A phenylalanine on a strand near the target's C-terminus lay at the centre of the binding site, meeting the starting nanobody with both its ring and its backbone. The target was an FeS cluster biogenesis domain-containing protein from Persicobacter, possibly a single domain of it. All structures and outcomes here were computed, and none was confirmed by experiment.

Target: MEPIKITEKAVAFIKEAFESKKVPEGYVLRVGAKGGGCSGVNTYLGFDKIKEDDKEFVIEGLQVVVQKKEMMFLIGKKLDYVEEGELKGFVFE

Starting nanobody: QVQLVETGGGLVQAGGSLRLSCVASGGTSSIDSVGWFRQAPGKERDFVAGINLRSGSTYYQDSVKGRFTISRDNAKNTVYLQMNSLKPEDTAVYYCKAPIRGEGPYGLPYHVWGRGTLVTVSS

Residues are numbered sequentially along each chain, not by an antibody scheme. Binder CDR3 ran along the target's strands, forming backbone hydrogen bonds with target L45, F47 and that phenylalanine, F90, while CDR2 reached target E86. Each round edited the baseline, the best binder so far.

## Round 1: P109M and V112T

The CDR3 edits P109M and V112T left the predicted likelihood of binding about the same, and neither was kept. P109 had rested against target G89 and F90 and paired with the F90 backbone, whereas methionine only grazed F90. T112 gave up a faint contact with target N42. New contacts from binder Y110 to target T43, F90 and F92 may have offset these losses.

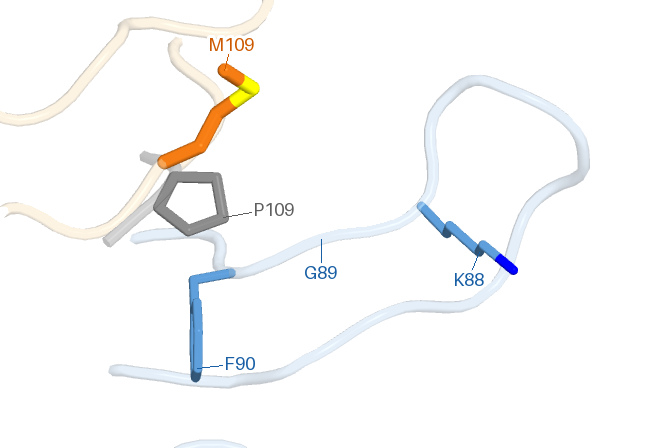
P109M near target K88, G89 and F90, with the old side chain gray, the new one orange and target residues blue. Here and below, any dashes link polar atoms that lie close in one sampled model; the text goes by what most predictions agree on, which may be fewer bonds.

## Round 2: Y106P

With Y106P in CDR3, the binder was less likely to bind, by the model. The tyrosine had nestled among target V23, P24, Y27 and F47 and hydrogen-bonded to F47 through its backbone. Proline lacks both an aromatic ring and a backbone NH, and the variant could not be placed reliably.

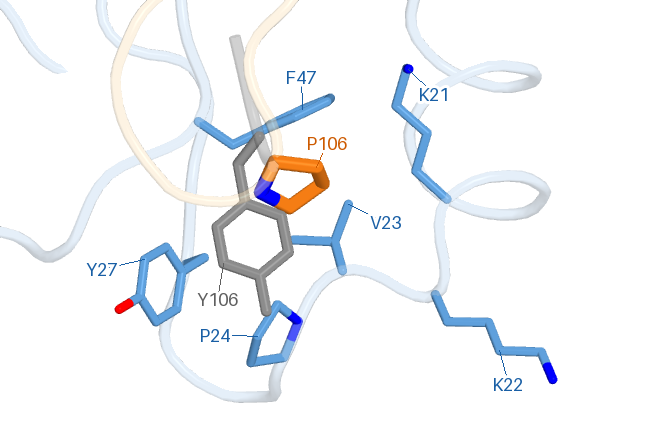
Y106P beside target V23, P24, Y27 and F47.

## Round 3: L108G and Y110W

Combining L108G and Y110W in CDR3 lowered the modelled chance of binding. L108 had sat among target K21, L45, G46, F47 and F90, and Y110 against target T43 and Y44. No dependable complex emerged. Glycine probably emptied a hydrophobic pocket, but the bulkier tryptophan may also have contributed.

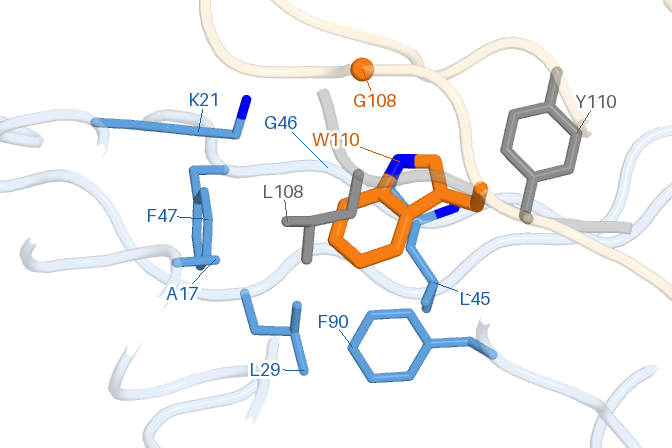
L108G and Y110W, with target K21, L45, F47 and F90.

## Round 4: Y106N

The model judged Y106N less likely to bind, and its position on the target was uncertain. Asparagine, unlike proline, retains a backbone NH. The two results together suggested that the tyrosine side chain itself mattered, covering target V23, P24, Y27 and F47 as a small polar group could not.

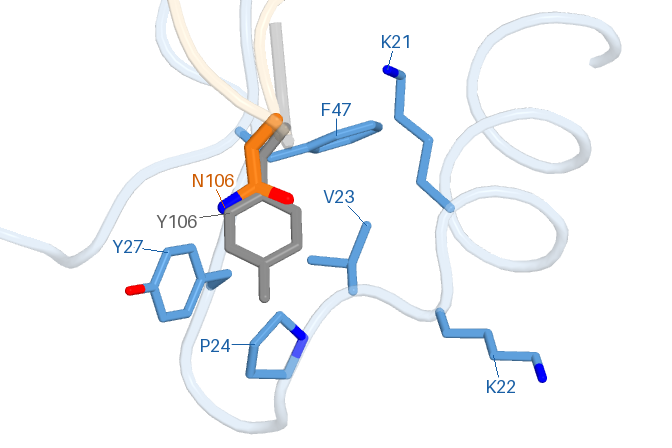
Y106N beside target V23, P24, Y27 and F47.

## Round 5: Y59N

Y59N, in CDR2, made binding more likely by the model and entered the baseline. The tyrosine had only brushed target E86, and asparagine made no consistent contact. Binder H111 gained a contact with target K88, but the contacts did not clearly explain the improvement.

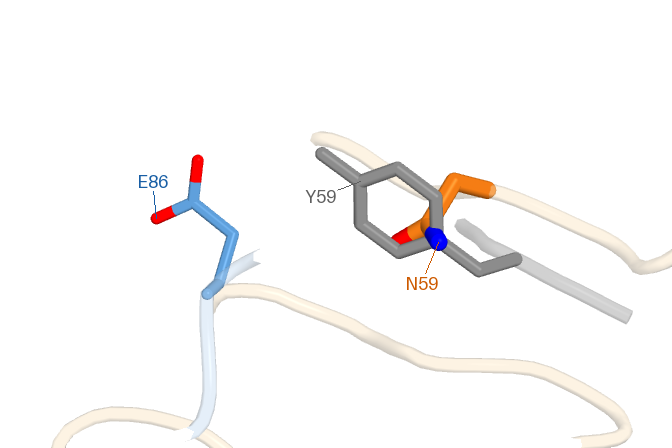
Y59N near target E86.

## Round 6: H111F

After the CDR3 edit H111F, the model found the binder far more likely to bind, and the edit was carried forward. Histidine had lain against target L87, K88, G89 and V91. Phenylalanine kept those contacts and the backbone pairing with target F90, lost a hydrogen bond to G89, and reached V82. A larger, nonpolar ring probably suited this largely hydrophobic patch better.

In the framework, binder F37 moved from target E84 to V82, and binder K97 lost its salt bridge to E84. Binder E44 and R45 formed salt bridges with target K78 and D80, respectively.

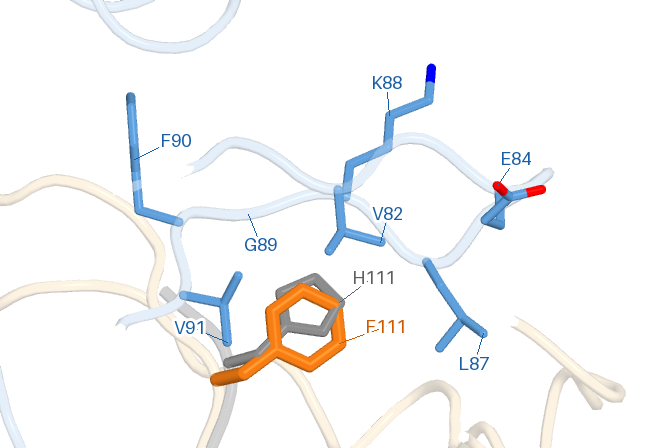
H111F among target V82, L87, K88, G89 and V91.

## Round 7: N59A

N59A reduced the predicted chance of binding, so asparagine stayed. In this baseline it had skimmed target E84 and G85, while alanine skimmed only G85. The new framework salt bridges disappeared, but such faint local contacts offered little explanation for the decline.

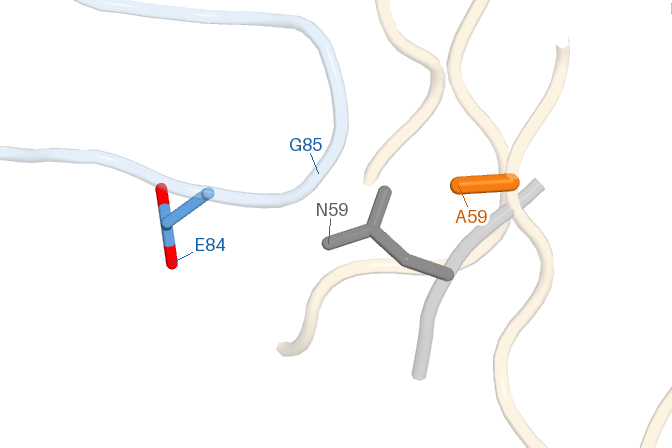
N59A near target E84 and G85.

## Round 8: L108W and F111I

A binder carrying L108W and F111I was far less likely to bind, by the model, and had no reliable placement. Tryptophan may have overfilled the leucine's pocket between target K21, L45, F47 and F90. Isoleucine also removed the ring that had reached target V82, so the two effects could not be separated.

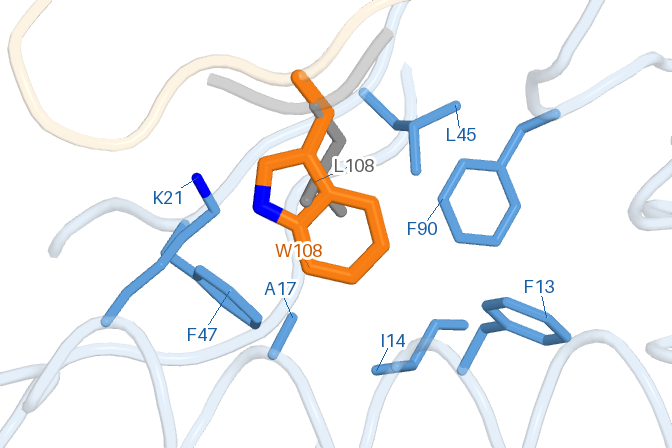
L108W among target A17, K21, L45, F47 and F90.

## Round 9: L108Y

L108Y alone made predicted binding far less likely, again without a trustworthy complex. Leucine had fitted against target L45, F47 and F90 while pairing with the L45 backbone. Alongside the glycine and tryptophan variants, this suggested a pocket sized for a medium aliphatic side chain.

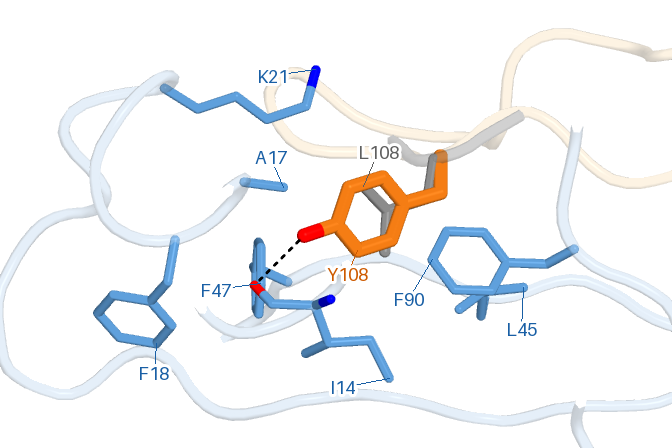
L108Y among target I14, A17, K21, L45, F47 and F90.

## Round 10: Y110Q

By the model, Y110Q left the binder less likely to bind. Tyrosine had leaned on target T43, Y44 and L45. Glutamine hydrogen-bonded to T43 and touched L45 and F92, but lost Y44, and the framework salt bridges also went. The added polar bonds apparently did not compensate for reduced hydrophobic cover.

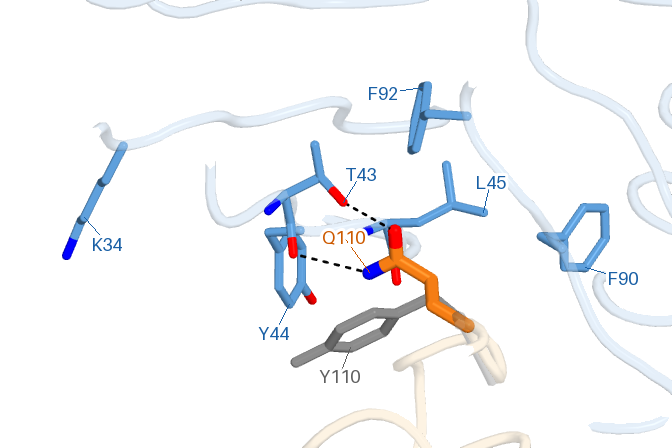
Y110Q beside target T43, Y44, L45 and F92.

## Round 11: Y106G and F111L

Together, Y106G and F111L lowered the computed likelihood of binding. Glycine lost all the tyrosine's contacts and only grazed target K21. Leucine held target G89, V91 and the F90 backbone but released V82, L87 and K88, and the binder settled in a different position. Losing either ring could have been responsible.

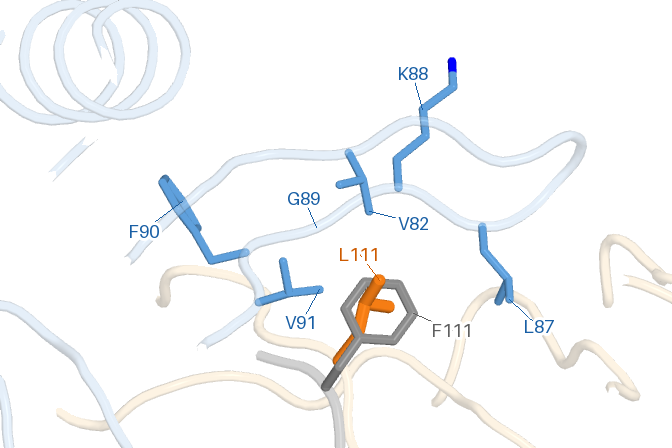
F111L among target V82, L87, K88, G89 and V91.

## Round 12: G107R and Y110V

The CDR3 pair G107R and Y110V was more likely to bind, by the model, and both edits joined the baseline. Arginine exchanged glycine's backbone hydrogen bond to target K21 for contact with target Y44. Valine left target T43, kept Y44 and L45, and added F90 and F92, plausibly fitting closer into this hydrophobic surface. Neither edit was tested alone. The framework salt bridges to target K78 and D80 were lost here too, so they appeared dispensable.

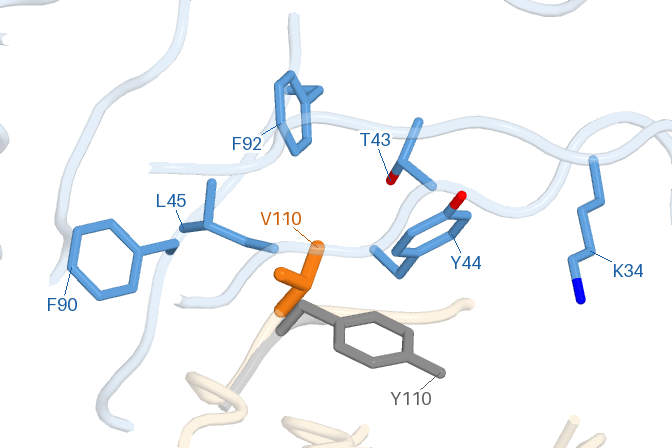
Y110V beside target Y44, L45, F90 and F92.

## Round 13: P99L

P99L, early in CDR3, made the binder far less likely to bind in the model. Proline had lightly touched target L87, K88 and G89, whereas leucine pressed against K88. Binder S33, N52 and S57 all lost interactions with target E86. The rigid proline may have shaped CDR3 so that the neighbouring loops sat well.

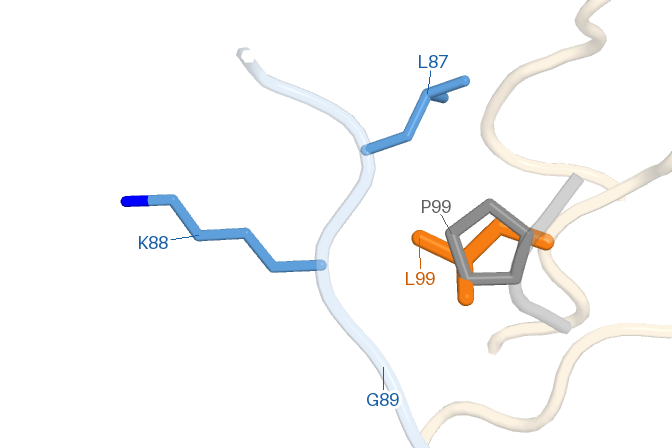
P99L near target L87, K88 and G89.

## Round 14: N59D and P99L

Pairing N59D with P99L also made modelled binding less likely, though by less than P99L alone. Aspartate skimmed target G85 and E86 just as asparagine had, and leucine only brushed target K88 and G89. Binder S57 again lost its hydrogen bond to E86. The contacts did not establish why aspartate softened the decline.

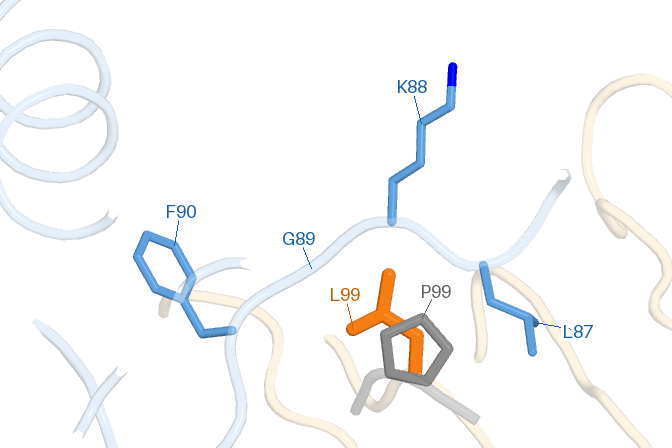
P99L near target L87, K88, G89 and F90.

## Round 15: T58I

The CDR2 edit T58I made no appreciable difference to predicted binding and was not retained. Neither threonine nor isoleucine engaged the target consistently, so the extra hydrophobic surface presumably found no partner.

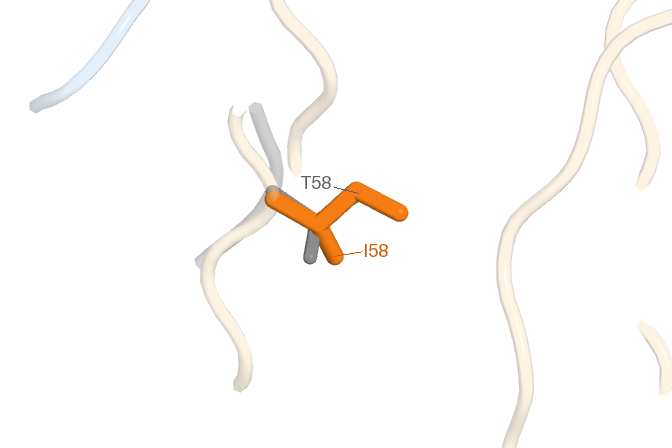
T58I, with no target residue close enough to be drawn.

## Round 16: S57V

With S57V in CDR2, the binder was about as likely to bind as before, by the model, and the baseline stood. Valine replaced serine's hydrogen bond to target E86 with simple side-chain contact. That bond therefore seemed unimportant, and its loss was unlikely to explain the P99L results.

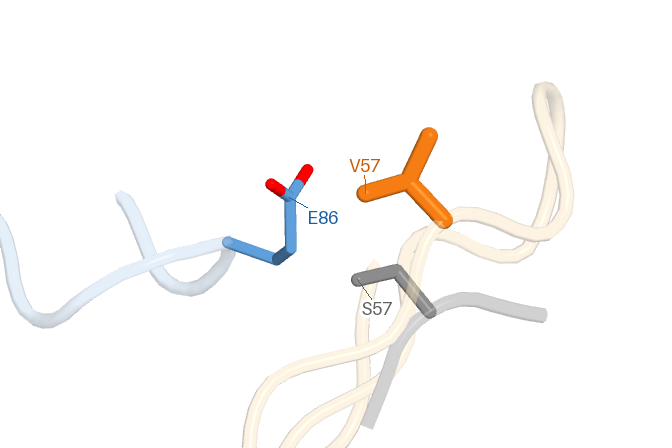
S57V beside target E86.

## What the predictions favored

The best design came from round 12 and carried Y59N, G107R, Y110V and H111F. Its interface was predicted with confidence, and by the model it was far more likely to bind than the starting nanobody.

Final nanobody: QVQLVETGGGLVQAGGSLRLSCVASGGTSSIDSVGWFRQAPGKERDFVAGINLRSGSTNYQDSVKGRFTISRDNAKNTVYLQMNSLKPEDTAVYYCKAPIRGEGPYRLPVFVWGRGTLVTVSS

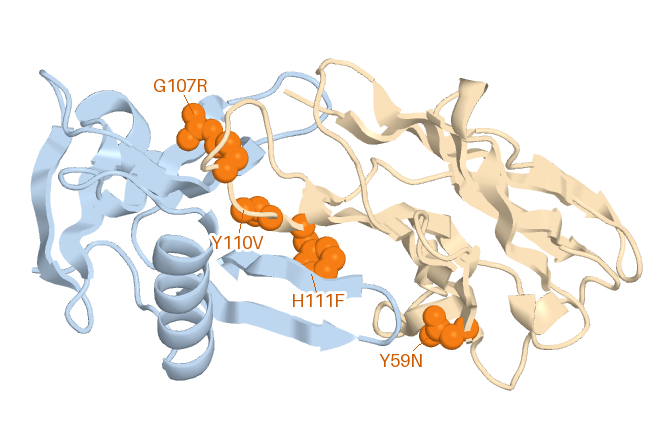
The final complex, with the target pale blue, the binder pale orange and side chains that differ from the start as orange spheres.

The predictions favored a CDR3 that paired with the backbone of target L45, F47 and F90 and presented well-fitted hydrophobic side chains. Binder position 106 suited tyrosine against target V23, P24, Y27 and F47, and position 108 suited leucine among target L45, F47 and F90. Phenylalanine at 111, reaching target V82 and L87, gave the largest predicted gain. Valine at 110 and arginine at 107 were favored as a pair around target Y44. Proline at 99 and asparagine at 59 were preferred despite little direct contact, while 57 and 58 tolerated the hydrophobic residues tried.

The changes to avoid, by the model, were small side chains at 106, aromatic rings or probably glycine at 108, glutamine at 110, leucine at 99 and alanine at 59.